# Nanobody design against a HEAT repeat protein

The target is a HEAT repeat domain-containing protein from Methanomicrobia.

Target sequence: MRIDQAKIHRKTLSDNAEERQKAAKRLGSNFSVLRDKMQAWADLHRLTGDKSRYVRMTAAEALGSAFPHVPDKEEA

Starting nanobody, numbered sequentially along the chain: EVQLVESGGGLVQAGGSLRLFCAASGFTFSEYYMAWLRQAPGKRREWVALILTDGSSFYADSVKDRFTISRDNAKNTVSLQMNSLKPEDTAIYFCARSDSIGRVLWGQGTQVTVSS

All structures and outcomes here come from a prediction model, and none is measured in an assay.

1. The replacement S100N alters the binder's CDR3, where Ser100 rests against target His45. As a result of S100N, predicted affinity holds. Asn100 keeps the same contact, so either small polar side chain seems to serve. The starting design remains the parent sequence.

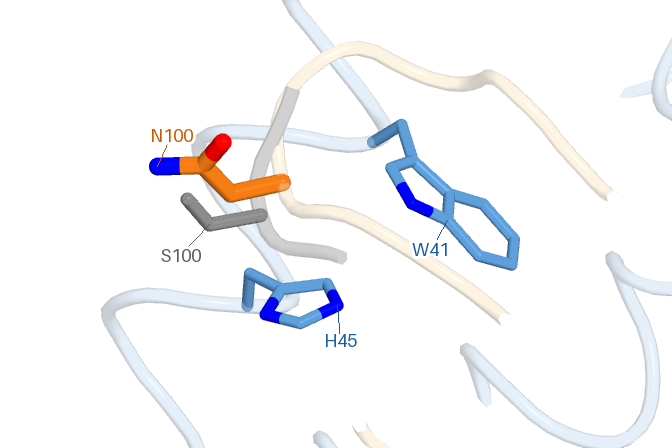
S100N beside target Trp41 and His45, with the old side chain gray, the new one orange and target residues blue. Dashes in these pictures mark polar contacts in a single prediction; the text counts only contacts that most of the models share.

2. In E31S+Y33F+S56N+I101V, binder Glu31 and Ser56 have no lasting target contact. Tyr33 in CDR1 touches target His45, Thr48 and Leu63 and hydrogen-bonds to Thr48, while Ile101 in CDR3 grazes target Met38 and Trp41. This variant shows a predicted gain in affinity and becomes the parent sequence. Phe33 keeps the ring contacts without the hydrogen bond, Val101 settles against Met38, and Ser31 and Asn56 stay off the target. Better nonpolar packing may be responsible, but no single replacement can be credited.

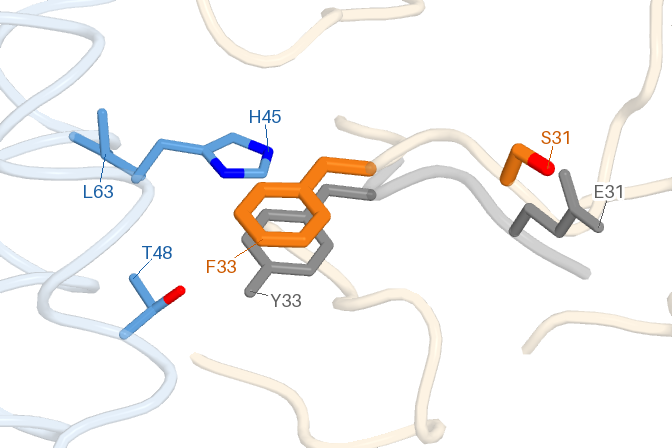
Y33F and E31S, with target His45, Thr48 and Leu63.

3. R97K replaces a CDR3 arginine that has no steady contact with the target. Under R97K, the predicted affinity moves downward. Lys97 makes no steady contact either, and binder Val101 loses target Met38. Since the charge is conserved, arginine's shape or hydrogen bonding may help support the loop.

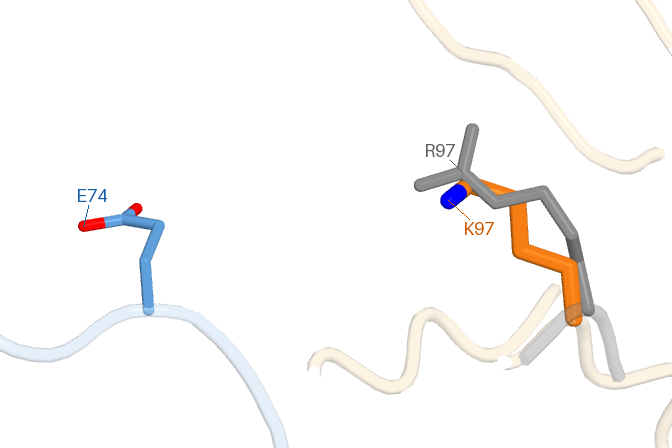
R97K, with target Glu74.

4. S98V replaces a CDR3 serine that hydrogen-bonds to target Trp41 and lies against both Trp41 and Phe67. Due to S98V, the modelled interaction is greatly reinforced, and this variant becomes the parent sequence. Val98 touches Trp41 and the pose shifts. Binder Phe33 now reaches Trp41 too, while framework Trp47 meets target Phe67 and Pro68 as binder Ala35 and Leu37 let go. A small branched hydrocarbon probably suits this aromatic surface better than a hydroxyl, even at the price of a hydrogen bond.

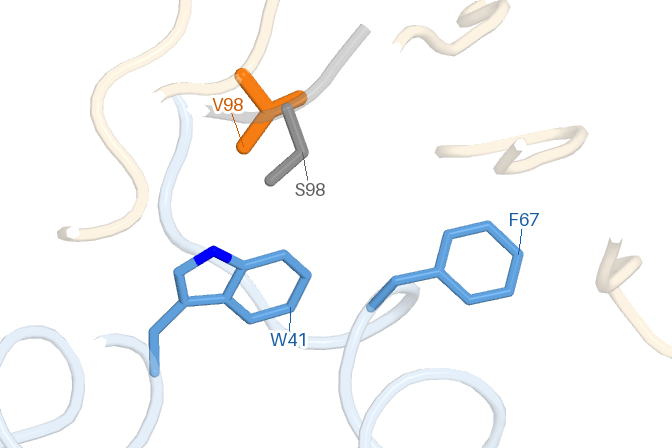
S98V, with target Trp41 and Phe67.

5. L52F+D99T+S100R+V101S spans two loops. In CDR2, Leu52 touches target Ala60 and Leu63. In CDR3, Asp99 has a backbone hydrogen bond to target Trp41, Ser100 meets His45 and Val101 meets Met38. In simulations of the complex, this variant binds far less favorably than the parent sequence. Phe52 adds target Thr48, and Thr99 and Arg100 keep the old contacts, but Ser101 only brushes Met38 and Trp41. Binder Phe33 also loses Trp41. Added bulk, altered charge and lost nonpolar contact could each contribute.

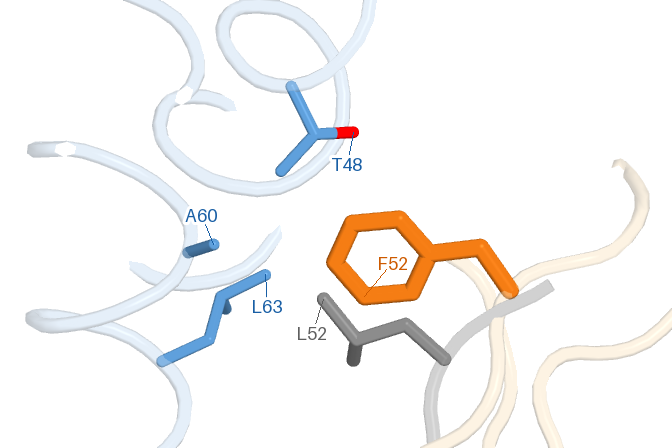
L52F, with target Thr48, Ala60 and Leu63.

6. D99N removes the charge from binder Asp99, whose link to target Trp41 is a backbone hydrogen bond. As a result of D99N, predicted affinity decreases sharply. That bond survives, and binder Val104 and Leu105 gain contacts near the target's C-terminus. However, binder Trp47 loses its hydrogen bond to target Val70, Leu50 loses Leu63, and Trp106 loses Asp72. The local contacts do not explain this, though the carboxylate may help organize CDR3.

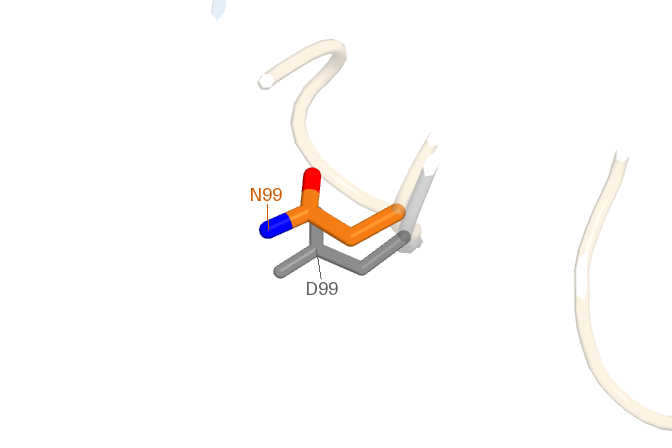
D99N, with no target residue near enough to draw.

7. D54N makes the same chemical change in CDR2, at an aspartate with no lasting target contact. Variant D54N, modelled against the target, shows essentially no change in affinity. Asn54 also stays off the target, and binder Leu50 loses target Leu63 at no evident cost. This charge appears dispensable, but the parent sequence is kept.

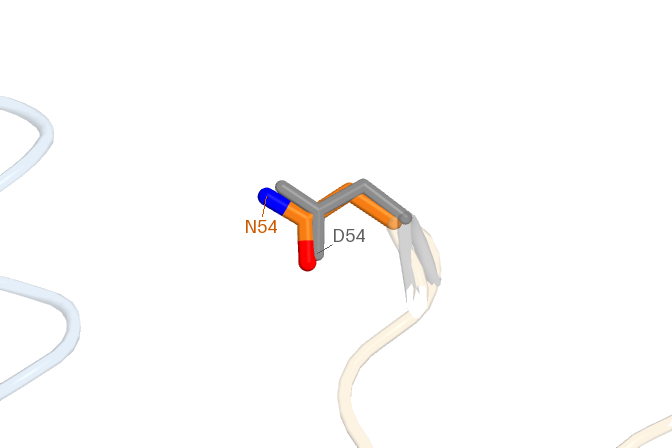
D54N, with no target residue within drawing range.

8. F33W enlarges the CDR1 ring that sits against target Trp41, His45 and Leu63. Under F33W, the predicted affinity moves downward. Trp33 keeps those partners and adds Thr48, but binder Leu50, Leu52 and Phe58 lose target Leu63, Ala60 and Glu61, respectively. The larger ring probably disturbs the neighboring CDR2 packing.

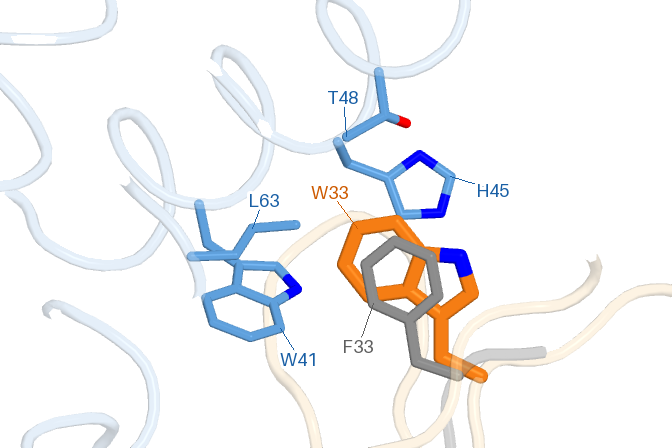
F33W, with target Trp41, His45, Thr48 and Leu63.

9. L52P puts proline in place of the CDR2 leucine that contacts target Ala60 and Leu63. Due to L52P, the modelled interaction is undermined. Pro52 only skims target Thr48, and the pose shifts, drawing binder Phe33 away from Trp41 and Leu63. Proline likely lacks the reach to cover this nonpolar patch, and it also constrains the backbone.

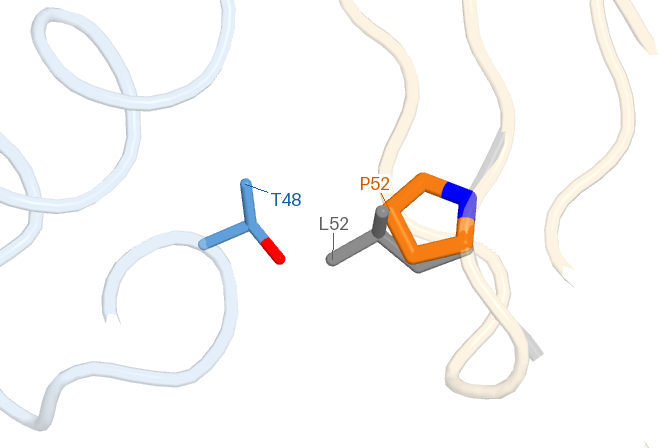
L52P near target Thr48, with the old binder overlaid on the new pose.

10. In T28I+F33A+F58Y+V101T, binder Thr28 has no steady target contact. Phe33 touches target Trp41, His45 and Leu63, Phe58 in CDR2 covers Ala60, Glu61, Gly64 and Phe67, and Val101 meets Met38. In simulations, this variant binds much less favorably than the parent sequence. The pose shifts: Ile28 and Ala33 make no lasting contact, Tyr58 lies against target Met57 and Ala60, and Thr101 hardly reaches Met38 or Trp41. Losing the ring at 33 is a plausible cause, though it is not isolated here.

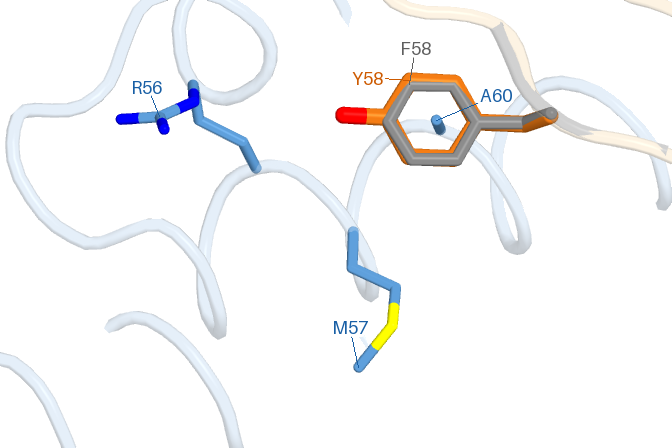
F58Y near target Arg56, Met57 and Ala60, with the old binder overlaid on the new pose.

11. G102N adds a side chain to a CDR3 glycine that only grazes target Trp41 and Val70. As a result of G102N, predicted affinity decreases steeply. Asn102 contacts target Met38 and Trp41, but the pose shifts. Binder Phe33 loses Trp41, and Trp47 loses target Pro68 and its hydrogen bond to Val70. The parent's pose may leave little room here, or the loop may need glycine's flexibility.

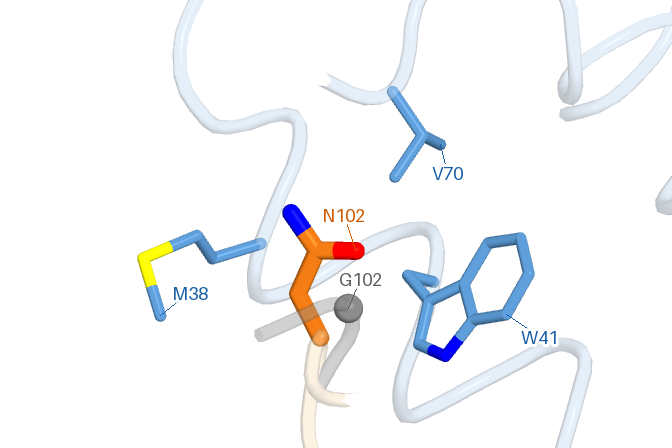
G102N, with target Met38, Trp41 and Val70.

12. G102L puts a nonpolar side chain at the same glycine, next to target Trp41 and Val70. Variant G102L, modelled against the target, shows a loss in affinity. Leu102 spreads across target Lys37, Met38, Trp41, Val70 and Pro71, yet the pose shifts and binder Phe33 leaves Trp41 and Leu63. Nonpolar contact may explain why the loss is milder than with asparagine, but either side chain seems to displace more valuable packing.

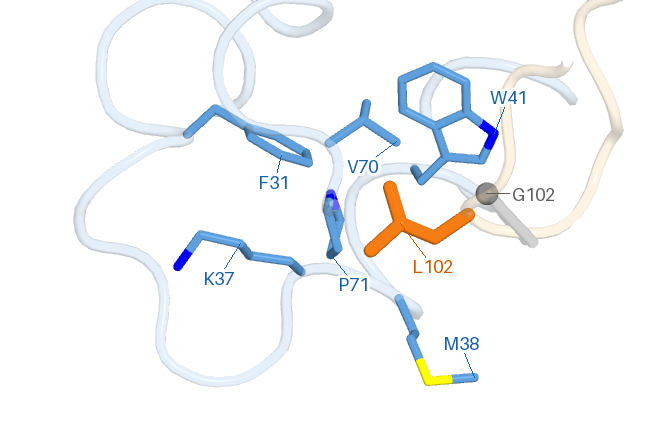
G102L, with target Phe31, Lys37, Met38, Trp41, Val70 and Pro71.

13. L50I changes the branching of a CDR2 leucine that touches target Leu63 and Phe67. Under L50I, the predicted affinity does not move appreciably. Ile50 keeps Phe67 and trades Leu63 for Trp41, apparently an even exchange of nonpolar contacts. The parent sequence keeps leucine.

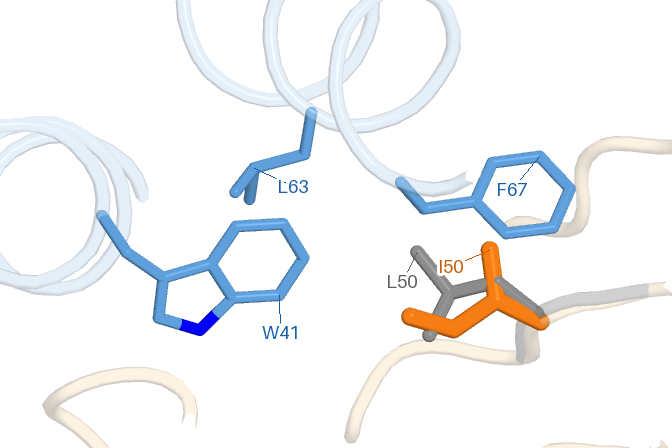
L50I, with target Trp41, Leu63 and Phe67.

14. F58W enlarges the CDR2 ring lying over target Ala60, Glu61, Gly64 and Phe67. Due to F58W, the modelled interaction is undermined. Trp58 hydrogen-bonds to the Gly64 backbone and reaches target Pro68, but gives up Ala60 and Glu61, while binder Trp47 loses its packing against target Val70. The new bond apparently cannot repay a poorer fit along the helix.

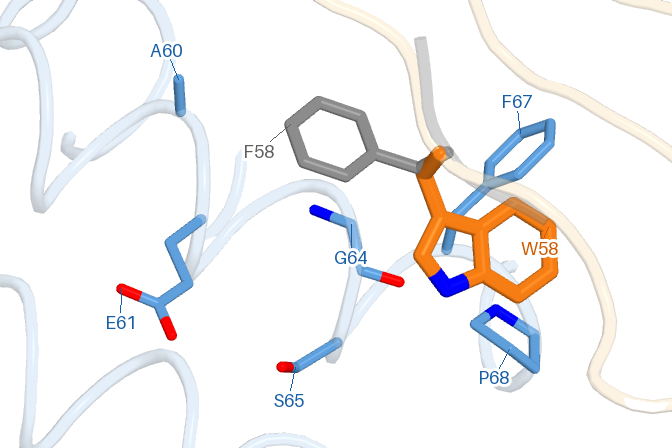
F58W, with target Ala60, Glu61, Gly64, Ser65, Phe67 and Pro68.

15. F33L exchanges the CDR1 ring that touches target Trp41, His45 and Leu63 for an aliphatic side chain. In simulations, the F33L variant binds far less favorably than the parent sequence. Leu33 keeps Trp41 and His45 but misses Leu63. Binder Leu50 also loses Leu63, and Trp47 parts from target Val70, despite new contacts elsewhere. Alongside the tryptophan result, this suggests that the site needs a flat ring of phenylalanine's size.

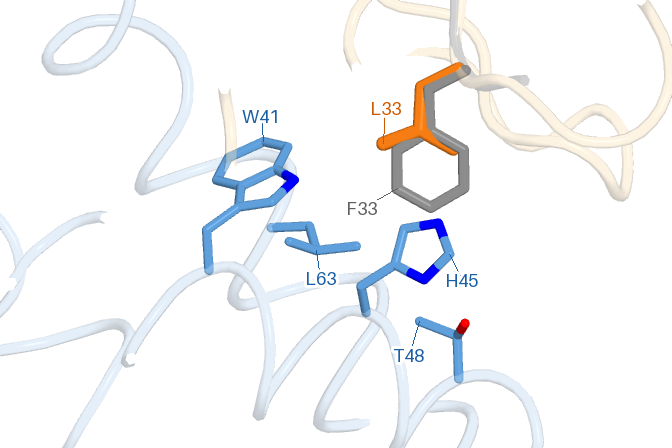
F33L, with target Trp41, His45, Thr48 and Leu63.

16. L52W places a large ring where binder Leu52 meets target Ala60 and Leu63. As a result of L52W, predicted affinity decreases greatly. Trp52 hydrogen-bonds to target Thr48 and keeps Ala60, but the pose shifts. Trp52 and binder Leu50 both miss Leu63, and binder Trp47 loses target Val70. Tryptophan seems too bulky where proline seemed too short.

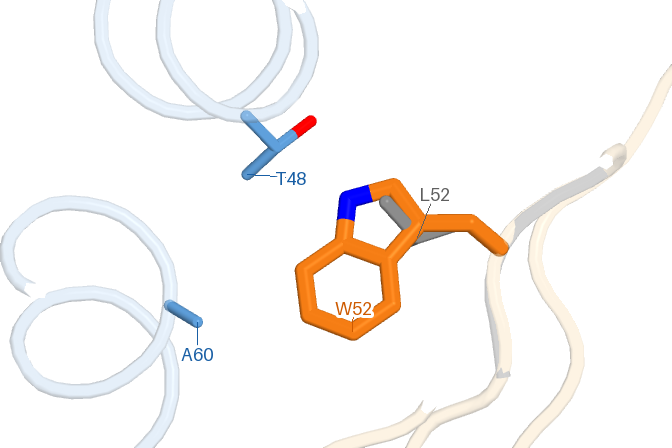
L52W near target Thr48 and Ala60, with the old binder overlaid on the new pose.

The best design is variant 4, carrying E31S+Y33F+S56N+S98V+I101V. It has a confidently modelled interface and is predicted to bind far better than the start.

Final sequence: EVQLVESGGGLVQAGGSLRLFCAASGFTFSSYFMAWLRQAPGKRREWVALILTDGNSFYADSVKDRFTISRDNAKNTVSLQMNSLKPEDTAIYFCARVDSVGRVLWGQGTQVTVSS

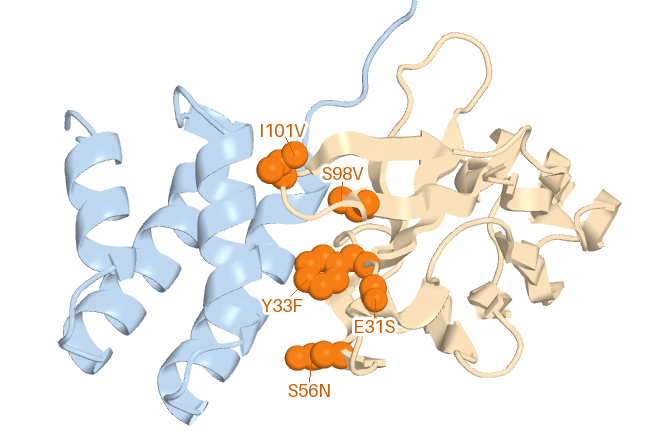
The final complex, target pale blue and binder pale orange, with side chains that differ from the start as orange spheres.

The predictions favor closely fitted nonpolar side chains against the target's helices, especially around its Trp41, Leu63 and Phe67. On the binder, that means phenylalanine at 33, valine at 98, leucine or isoleucine at 50, leucine at 52 and phenylalanine at 58. Val101 covers target Met38, although its contribution is never isolated. The framework participates too: Trp47 lies against target Phe67, Pro68 and Val70 and hydrogen-bonds to the Val70 backbone, while Arg45 forms a salt bridge with target Asp72.

In CDR3, the predictions favor keeping Arg97, Asp99 and Gly102, probably for the loop's shape, whereas binder positions 54 and 100 tolerate asparagine. They disfavor tryptophan at 33, 52 or 58, leucine at 33, proline at 52 and added bulk at 102. In these models, an extra contact or hydrogen bond seldom pays when it disturbs the packing around it.